# A minibinder against a bacterial cytoplasmic protein

The starting design was a minibinder of 94 residues that lay against the helices and loops of its target, a cytoplasmic protein from the Terrabacteria group. All structures and outcomes described here were computed, and none was confirmed by experiment.

Target sequence: MQTFLPYPDLHRSLRALDSKRLGKQRVETLQVMRALTVPGYGWQNHPVTRMWRGYRPALMAYQRETCAEWARRGFVDTCLAKTQDALAAVPEDLAAYLAGDYPLPPWFGDERLHRSHRSQLLTKDEEHYAPLFPDTPSGLDYVWPVGA

Starting binder sequence: DRVYDGMWDNLTDDQFLAVSDRLYEVAEARSARGGEPIPGQTPAAFYNSFTAAEKEAVVDEMLLPSATTPSLQRRIAALKQVIREEEARRRRAQ

Modelled complex:
Amino acid sequence: MQTFLPYPDLHRSLRALDSKRLGKQRVETLQVMRALTVPGYGWQNHPVTRMWRGYRPALMAYQRETCAEWARRGFVDTCLAKTQDALAAVPEDLAAYLAGDYPLPPWFGDERLHRSHRSQLLTKDEEHYAPLFPDTPSGLDYVWPVGA
Amino acid sequence: DRVYDGMWDNLTDDQFLAVSDRLYEVAEARSARGGEPIPGQTPAAFYNSFTAAEKEAVVDEMLLPSATTPSLQRRIAALKQVIREEEARRRRAQ
């Protein structure tokens, strides 16, 4: 489970994903949002959930870019509405998201994190990612800003 | 992880959520009984912490009630085959 960010830019990152990773990302981001909004939901101790704790509006923006790119490729998405419904359980975070007035997580823009994501994407689909990431070595471990 | 990829290849978004979330509930119950911490760092660590029988039981529980067409039944059978093949492969490697 991951929130792929090969670049320090949401739109650029999600446009870069191969369709298999992009499709998976919609569902996994919904799981992370549910872990942050639904008492007793699973995944709450996963490092991807921990790195977005306190940043639900930013995660919703990540999901919006993910699902928008999926739709732009001609696929049907039902995860965006479900994710926003989960966020609605926290009205002040939903309002911050809709207003566009929310912080990004402090790890956003850390090149070590983004490089580790590029490195792992290369292991998943070398043909797709090698032209995009020519200077990134393959197979580096993920950098988790909150510890693994 | 071949099981993780097999779930994506054969399941809808809602079916994937149902199976993955139910497996996580099983892992939480195991941990509460004094088991090891839940392995959630990678798909391989998570899905390989269950036996094939446990994975298939969850697939049956969550998916069989709505598997009303031959196409849905074939997709469930294909996922179960991936589950069995991966357990056999890992046993030979150990």
């Amino acid at each position: 489970m991951q929130t792929f960010l090969p670049y320090p830019d949401l739109h650029r990152s999600l446009r870069a994903l191969d369709s298999k990773r992009l499709g998976k990302q919609r569902v996994e981001t919904l799981q992370v949002m549910r872990a942050l909004t639904v008492p007793g939901y699973g995944w709450q101790n996963h490092p991807v959930t921990r790195m977005w704790r306190g940043y639900r509006p930013a995660l919703m923006a990540y999901q919006r870019e993910t699902c928008a790119e999926w739709a732009r490729r001609g696929f049907v998405d039902t995860c965006l509405a479900k994710t926003q419904d989960a966020l609605a359980a926290v009205p002040e975070d939903l309002a911050a998201y809709l207003a566009g007035d929310y912080p990004l997580p402090p790890w956003f823009g850390d090149e070590r994190l983004h490089r580790s994501h590029r490195s792992q994407l290369l292991t998943k689909d070398e043909e797709h990612y090698a032209p995009l990431f020519p200077d990134t070595p393959s197979g580096l471990d993920y950098v988790w800003p909150v510890g693994a | 992880d071949r099981v993780y990829d097999g779930m994506w290849d054969n399941l809808t978004d809602d079916q994937f959520l149902a199976v993955s979330d139910r497996l996580y509930e099983v892992a939480e119950a195991r941990s509460a009984r004094g088991g090891e911490p839940i392995p959630g760092q990678t798909p391989a660590a998570f899905y390989n912490s269950f036996t094939a029988a446990e994975k298939e039981a969850v697939v049956d529980e969550m998916l069989l009630p709505s598997a009303t067409t031959p196409s849905l039944q074939r997709r469930i059978a294909a996922l179960k085959q991936v589950i069995r093949e991966e357990e056999a492969r890992r046993r030979r490697a150990q």

The binder's first helix gathered Tyr4, Asp5 and Trp8 around target Lys24. On its second helix, Asp13 and Asp14 paired with target Arg26 and Lys82, while Phe16 and Leu17 covered target Val27. Farther along, binder Ser20, Asp21 and Tyr24 met the region formed by target Gln31 and the loop from Tyr41 to Trp43. A binder loop carrying Gly40 and Gln41 reached target His46 and Ala148, and Phe46 of the third helix rested on target Trp43.

## The second helix and the start of the third

Under F16Y, the interface with the target was predicted to become stronger than in the starting design. Binder Phe16 had rested on target Val27. The tyrosine kept that contact, extended it to target Lys24 and Glu28, and hydrogen-bonded to the glutamate, so the added hydroxyl plausibly suited a site where nonpolar surface bordered a carboxylate. Binder Gln41 also gained a hydrogen bond to the backbone of target Tyr142. This mutant became the running best.

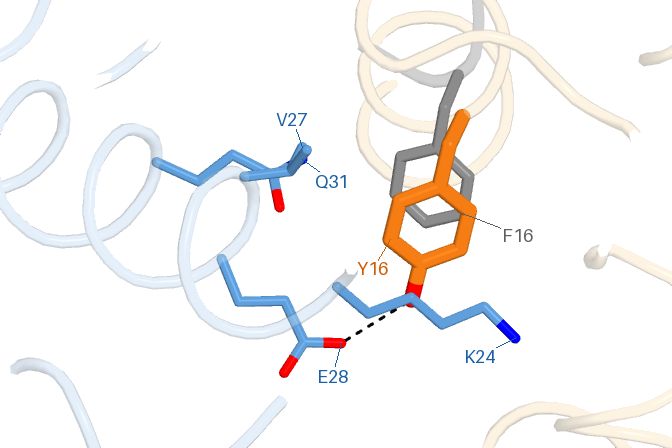
F16Y beside target Lys24, Val27, Glu28 and Gln31, with the old side chain in gray, the new one in orange and target residues in blue. The close-ups each come from a single predicted structure, whose polar contacts are dashed; some don't hold up in repeat predictions, and the text doesn't count them.

For the mutant combining Y16R and P43L, the computed strength of binding shrank sharply. The arginine still touched target Val27, but it gave up the hydrogen bond to target Glu28 and brought a positive charge near target Arg26. Binder residue 43 exchanged target Tyr142 for Trp43, and the whole binder shifted. Repulsion and the lost bond may have contributed, although neither substitution could be blamed alone. Both were discarded.

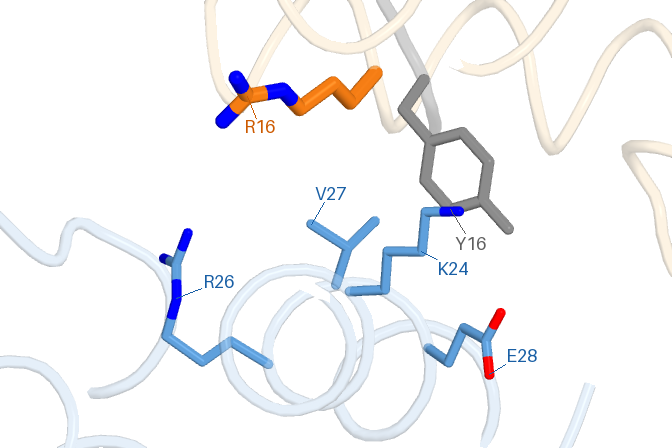
Y16R with target Lys24, Arg26, Val27 and Glu28.

The affinity of the D21L mutant was estimated to be lower than that of the running best. Binder Asp21 had formed hydrogen bonds with target Gln31, Tyr41 and Trp43, whereas leucine merely lay against target Tyr41 and Gly42. Leucine branches much as aspartate does, but its side chain cannot accept hydrogen bonds, which suggested that this site needed a polar partner despite its aromatic rings. Asp21 was retained.

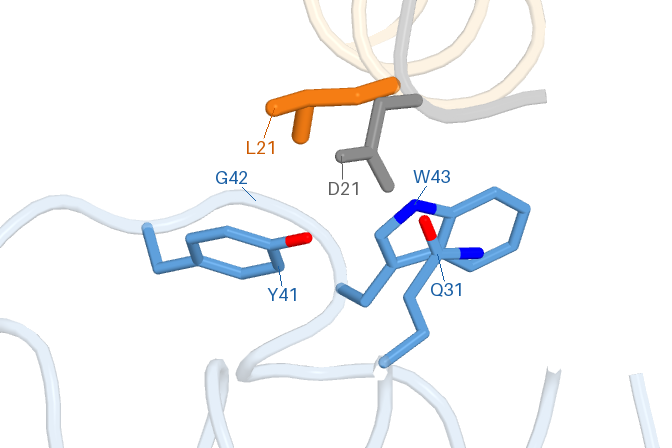
D21L with target Gln31, Tyr41, Gly42 and Trp43.

After L17R, the binder was expected to bind more loosely. Binder Leu17 had fitted against target Val27 and Gln31. Arginine kept only the glutamine contact and came close to target Arg34 and Lys82, probably trading useful hydrophobic packing for repulsion between positive charges. The leucine stayed.

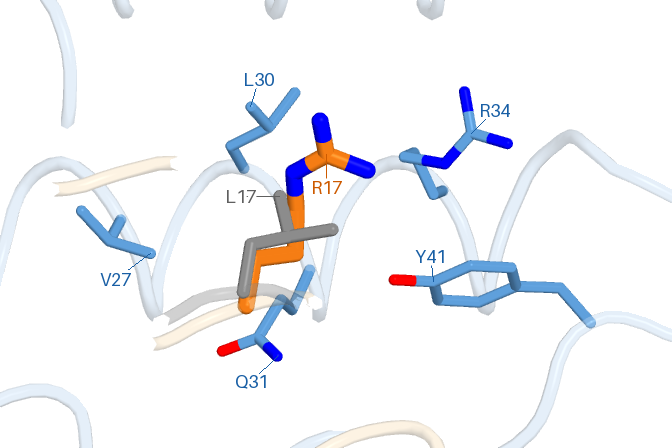
L17R among target Val27, Leu30, Gln31, Arg34 and Tyr41.

The P43D substitution gave a predicted gain in affinity. Binder Pro43, at the start of the third helix, had leaned on target Tyr142. Aspartate instead hydrogen-bonded to the backbone of target Met1 and formed a salt bridge with target Lys24, while binder Gln41 settled against Tyr142. These interactions apparently outweighed the nearness of another acid, target Glu28. The running best now carried F16Y and P43D.

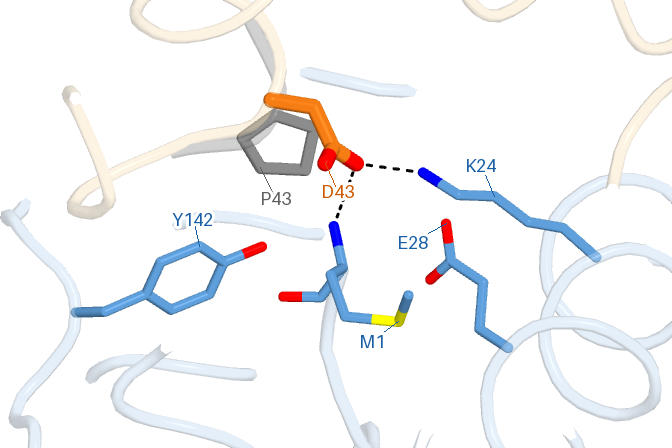
P43D with target Met1, Lys24, Glu28 and Tyr142.

## Charged edges, aromatic contacts and the binder loop

Following D14Q and Q41E together, the modelled complex showed essentially unchanged binding. Binder Gln14 only grazed target Lys82, where the aspartate had made a salt bridge. Binder Glu41 lost the glutamine's hydrogen bonds with target Tyr142 and Trp144 and sat near the like charge of target Asp141. The contacts looked poorer and did not explain the even result. Neither substitution was carried forward.

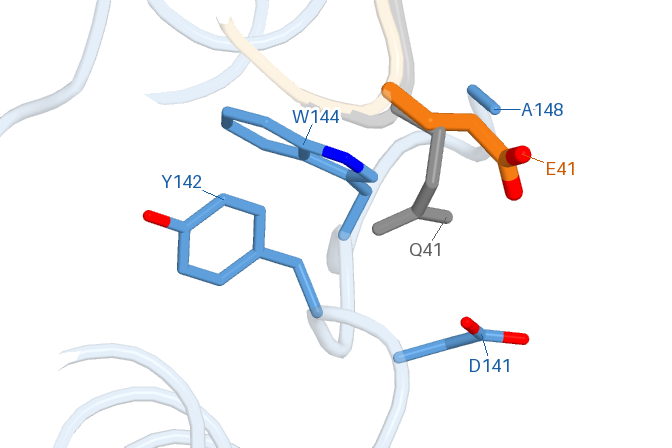
Q41E with target Asp141, Tyr142, Trp144 and Ala148.

Under W8H and Y16F, the interface was predicted to become neither stronger nor weaker. Binder Trp8 had by now lain against target Lys20, Gly23 and Trp70, and the smaller histidine touched Lys20 and Lys24. Binder Phe16 remained on target Lys24 and Val27 without the hydrogen bond to Glu28. Since this reversed an earlier improvement, either histidine compensated or the hydroxyl mattered less in this background, and the paired substitutions could not distinguish the two. Trp8 and Tyr16 were kept.

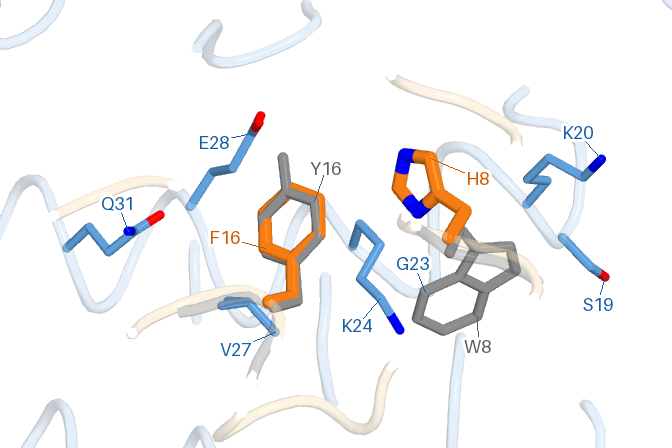
Y16F and W8H with target residues including Lys20, Gly23, Lys24, Val27 and Glu28.

For the mutant bearing Y4E and G40V, the computed strength of binding grew. Binder Tyr4 had simply rested on target Lys24, whereas glutamate added salt bridges to that lysine and to target Lys124, albeit near target Glu28. In the binder loop, Gly40 had hardly reached the target. Valine fitted against target His46, Pro47 and Ala148, and its backbone hydrogen-bonded to Trp144 in place of the backbone of binder Gln41.

Elsewhere, binder Asp5 gained a salt bridge with target Lys24, binder Tyr24 bonded to the backbone of target His46, and binder Gln41 now held target Tyr142 backbone to backbone. Better charge pairing and fuller packing were both plausible causes, and neither substitution could be credited separately. Both joined F16Y and P43D in the running best.

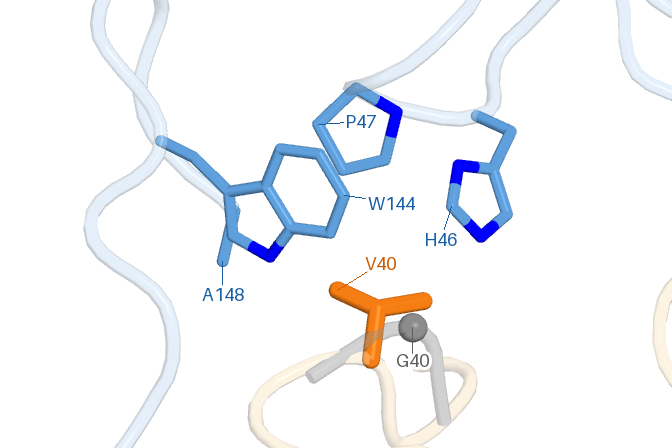
G40V with target His46, Pro47, Trp144 and Ala148.

With S20D and V40T, affinity was estimated to be close to that of the running best. Binder Asp20 lost the serine's hydrogen bond to target Gln31 and lay against target Trp43, near the negative charge of Glu28. Binder Thr40 preserved the contacts with target His46, Pro47 and Trp144, though not Ala148, probably because threonine shares the branched shape of valine. The pair was not adopted.

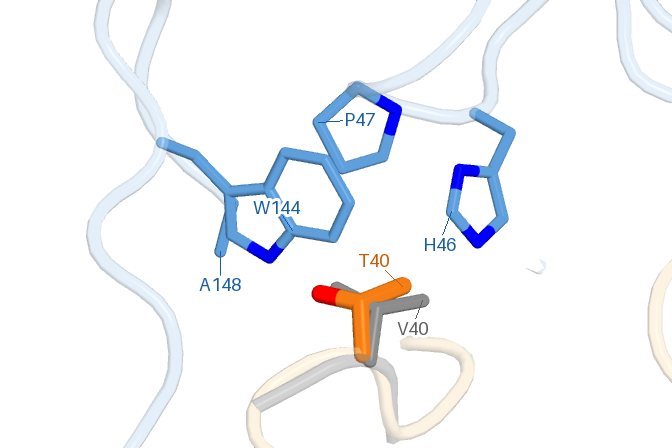
V40T with target His46, Pro47, Trp144 and Ala148.

After S20A, the binder was expected to bind much as before. Alanine could not hydrogen-bond to target Gln31 and made only glancing contact with it and with target Trp43. Together with the preceding mutant, this suggested that the serine's bond contributed little, as often happens when water can serve as an equally good partner. Ser20 remained in the binder.

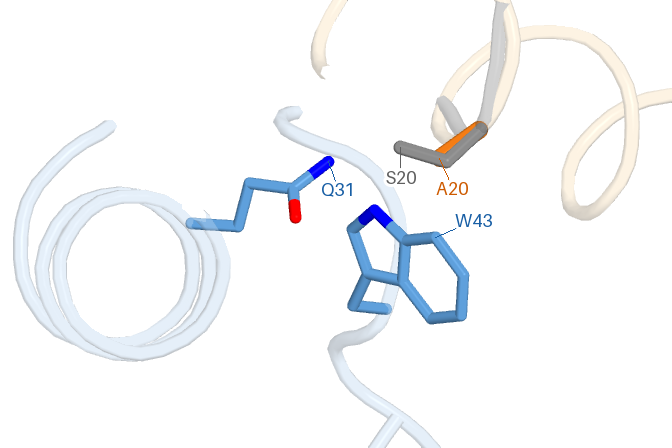
S20A beside target Gln31 and Trp43.

## The first helix and its basic neighbors

The combination of D5F and W8E gave a predicted loss of affinity. Binder Asp5 had formed salt bridges with target Arg21 and Lys24, and binder Trp8 had spread across target Lys20, Gly23, Lys24 and Trp70. Neither replacement found a lasting partner, and hydrogen bonds around the binder loop were rearranged as well. The mutant still offered an acid and an aromatic ring, so their placement seemed to matter more than the composition of the helix. It was set aside.

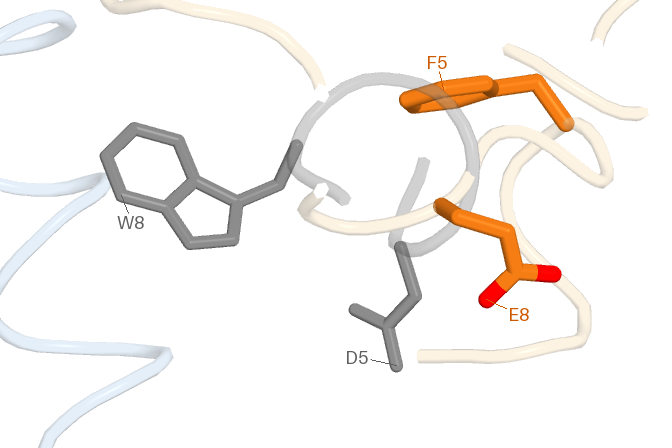
W8E and D5F, with the old binder laid onto the new pose and no target residue near enough to be drawn.

## Contacts with the target's loops

Following Q41R, the modelled complex showed no appreciable change in binding. Like the glutamine before it, binder Arg41 lay against target Asp141 and made a backbone-to-backbone hydrogen bond with target Tyr142. No salt bridge to the aspartate appeared, a reminder that neighboring opposite charges need not pair. Gln41 was kept.

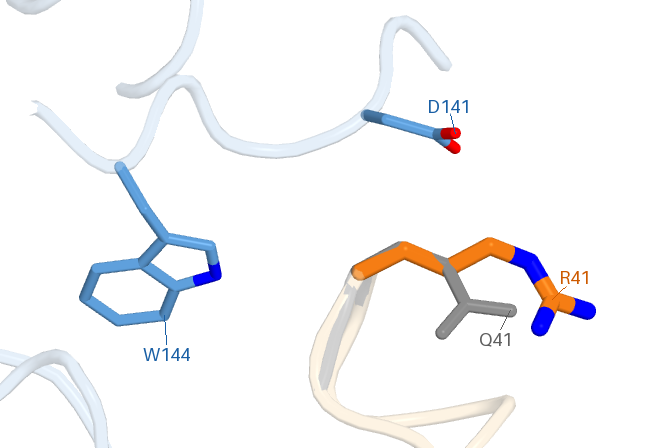
Q41R beside target Asp141 and Trp144.

Under D21I, the interface was predicted to become much weaker. Isoleucine touched target Gln31 and Tyr41, but the aspartate's hydrogen bonds to those residues and to Trp43 were gone. Salt bridges along the binder's first helix were reshuffled, and a new bond from the backbone of binder Ser20 to target Trp43 evidently did not compensate. As with leucine, the likely cost was a nonpolar group facing hydrogen-bond donors. Asp21 again stayed.

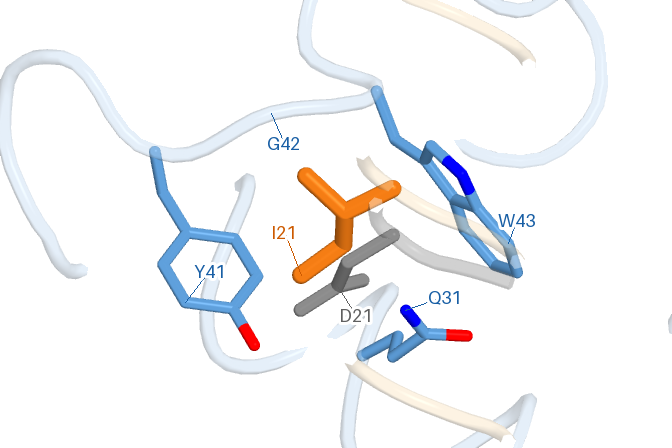
D21I with target Gln31, Tyr41, Gly42 and Trp43.

For the Q41Y mutant, the computed strength of binding persisted. The tyrosine reproduced both the contact with target Asp141 and the main-chain hydrogen bond to target Tyr142. A bond between backbones demands no particular side chain, which may help to explain the tolerance of this position. The running best was unchanged.

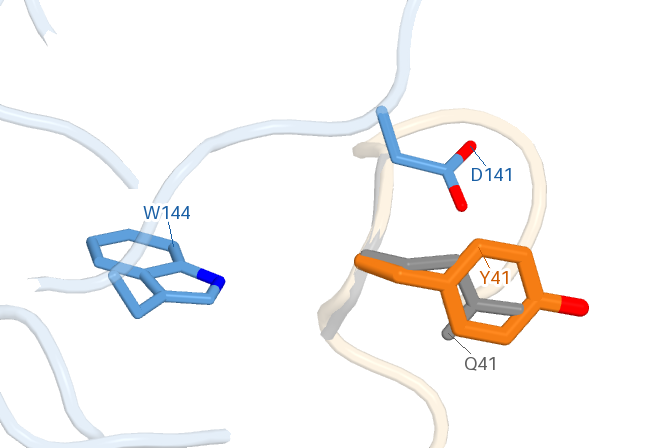
Q41Y beside target Asp141 and Trp144.

The affinity of the V40W mutant was estimated to be about that of the running best. Tryptophan retained the valine's contacts and added packing against target Trp144. Meanwhile binder Glu28 gained a hydrogen bond to target Asn45, and binder Asp21 lost its packing against target Tyr41. The site apparently had room for a large ring without rewarding it, and Val40 was retained.

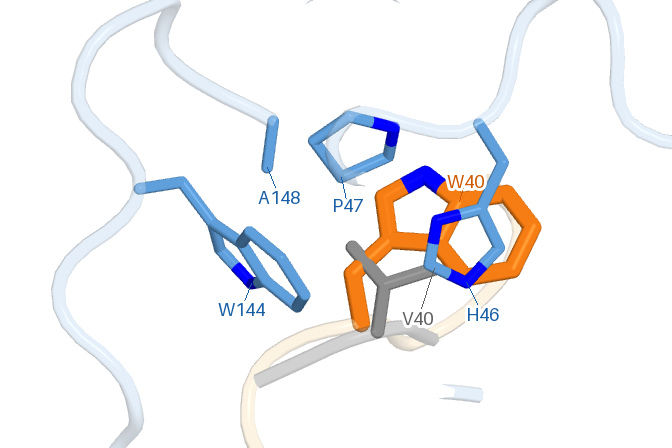
V40W with target His46, Pro47, Trp144 and Ala148.

After E28H, the binder was expected to hold the target about as tightly as before. The binder's own Glu28, on the second helix, had only skimmed target Gly42, Trp43 and Asn45. Histidine formed a hydrogen bond with that asparagine, perhaps too near the edge of the interface to matter. It was not carried forward.

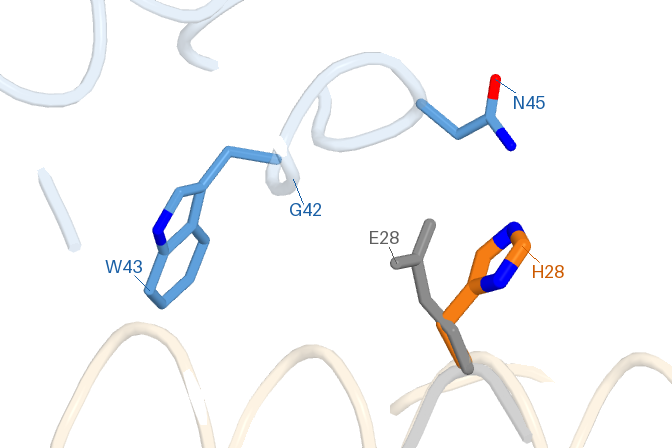
Binder substitution E28H with target Gly42, Trp43 and Asn45.

## The surface around target Lys20

The mutant with W8F and T69S showed a predicted loss of affinity. Where binder Trp8 had covered target Lys20, Gly23, Lys24 and Trp70, phenylalanine scarcely reached Lys24, and binder Leu17 also lost its packing against target Leu30 and its backbone bond to Gln31. Binder residue 69 made no consistent contact as either threonine or serine. The smaller ring was therefore the likelier cause, although an indirect effect of T69S could not be excluded. Neither substitution was kept.

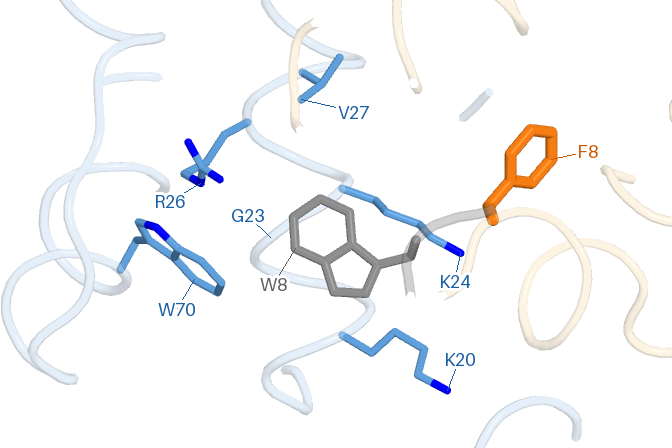
W8F with target Lys20, Gly23, Lys24, Arg26, Val27 and Trp70.

Following D9E, the modelled complex showed much the same binding. Binder Asp9 had formed a salt bridge with target Lys20, and glutamate preserved it while adding some packing against the lysine. Either length of acid seemed to serve, presumably because the flexible lysine could adjust. Asp9 was retained.

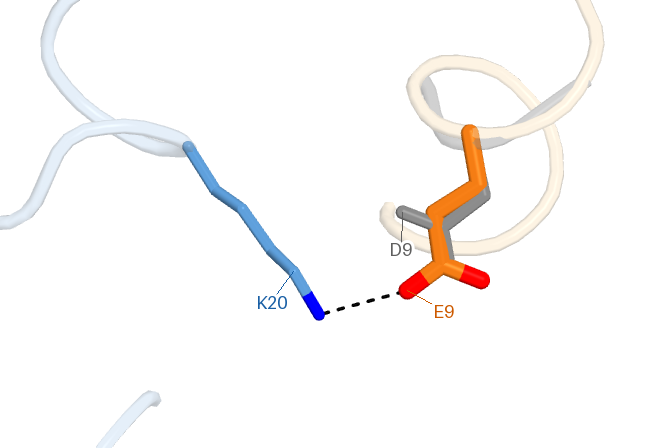
D9E beside target Lys20.

## The interface as a whole

The best design of the series carried Y4E, F16Y, G40V and P43D. Its predicted binding ranked far above that of the starting design, and its interface was modelled with confidence. In this complex binder Asp43 still bonded to the backbone of target Met1, but it now paired with target Lys124 and hydrogen-bonded to Tyr142.

Final binder sequence: DRVEDGMWDNLTDDQYLAVSDRLYEVAEARSARGGEPIPVQTDAAFYNSFTAAEKEAVVDEMLLPSATTPSLQRRIAALKQVIREEEARRRRAQ

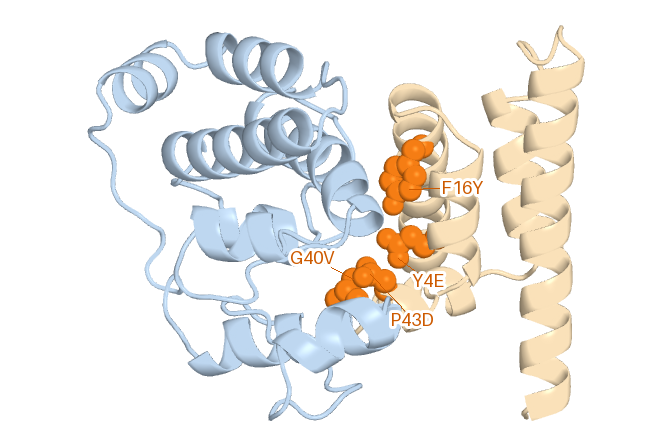
The whole final complex, with the target in pale blue, the binder in pale orange and the side chains that differ from the start as orange spheres.

The predictions favored a second helix that matched the target's alternation of nonpolar and polar surface: leucine at binder position 17 against target Val27, aspartate at 21 among target Gln31, Tyr41 and Trp43, and an aromatic ring at 16, where tyrosine could also reach target Glu28. Around this center they favored acids facing the target's basic residues, most clearly at binder position 43, with those at 4, 5 and 9 also forming salt bridges. The best design placed tryptophan at 8 across the surface near target Gly23 and valine at 40 against target His46 and Pro47, although the support for both came from paired substitutions. Histidine at 8 was tolerated in one such pair, and threonine or tryptophan could serve at 40.

Binder positions 14, 20, 28 and 41 accepted the replacements tried with little predicted effect. What the predictions disfavored was an aliphatic side chain at 21, arginine at 17 and possibly at 16 beside the target's own positive charges, and combinations that stripped the first helix of its packing and salt bridges.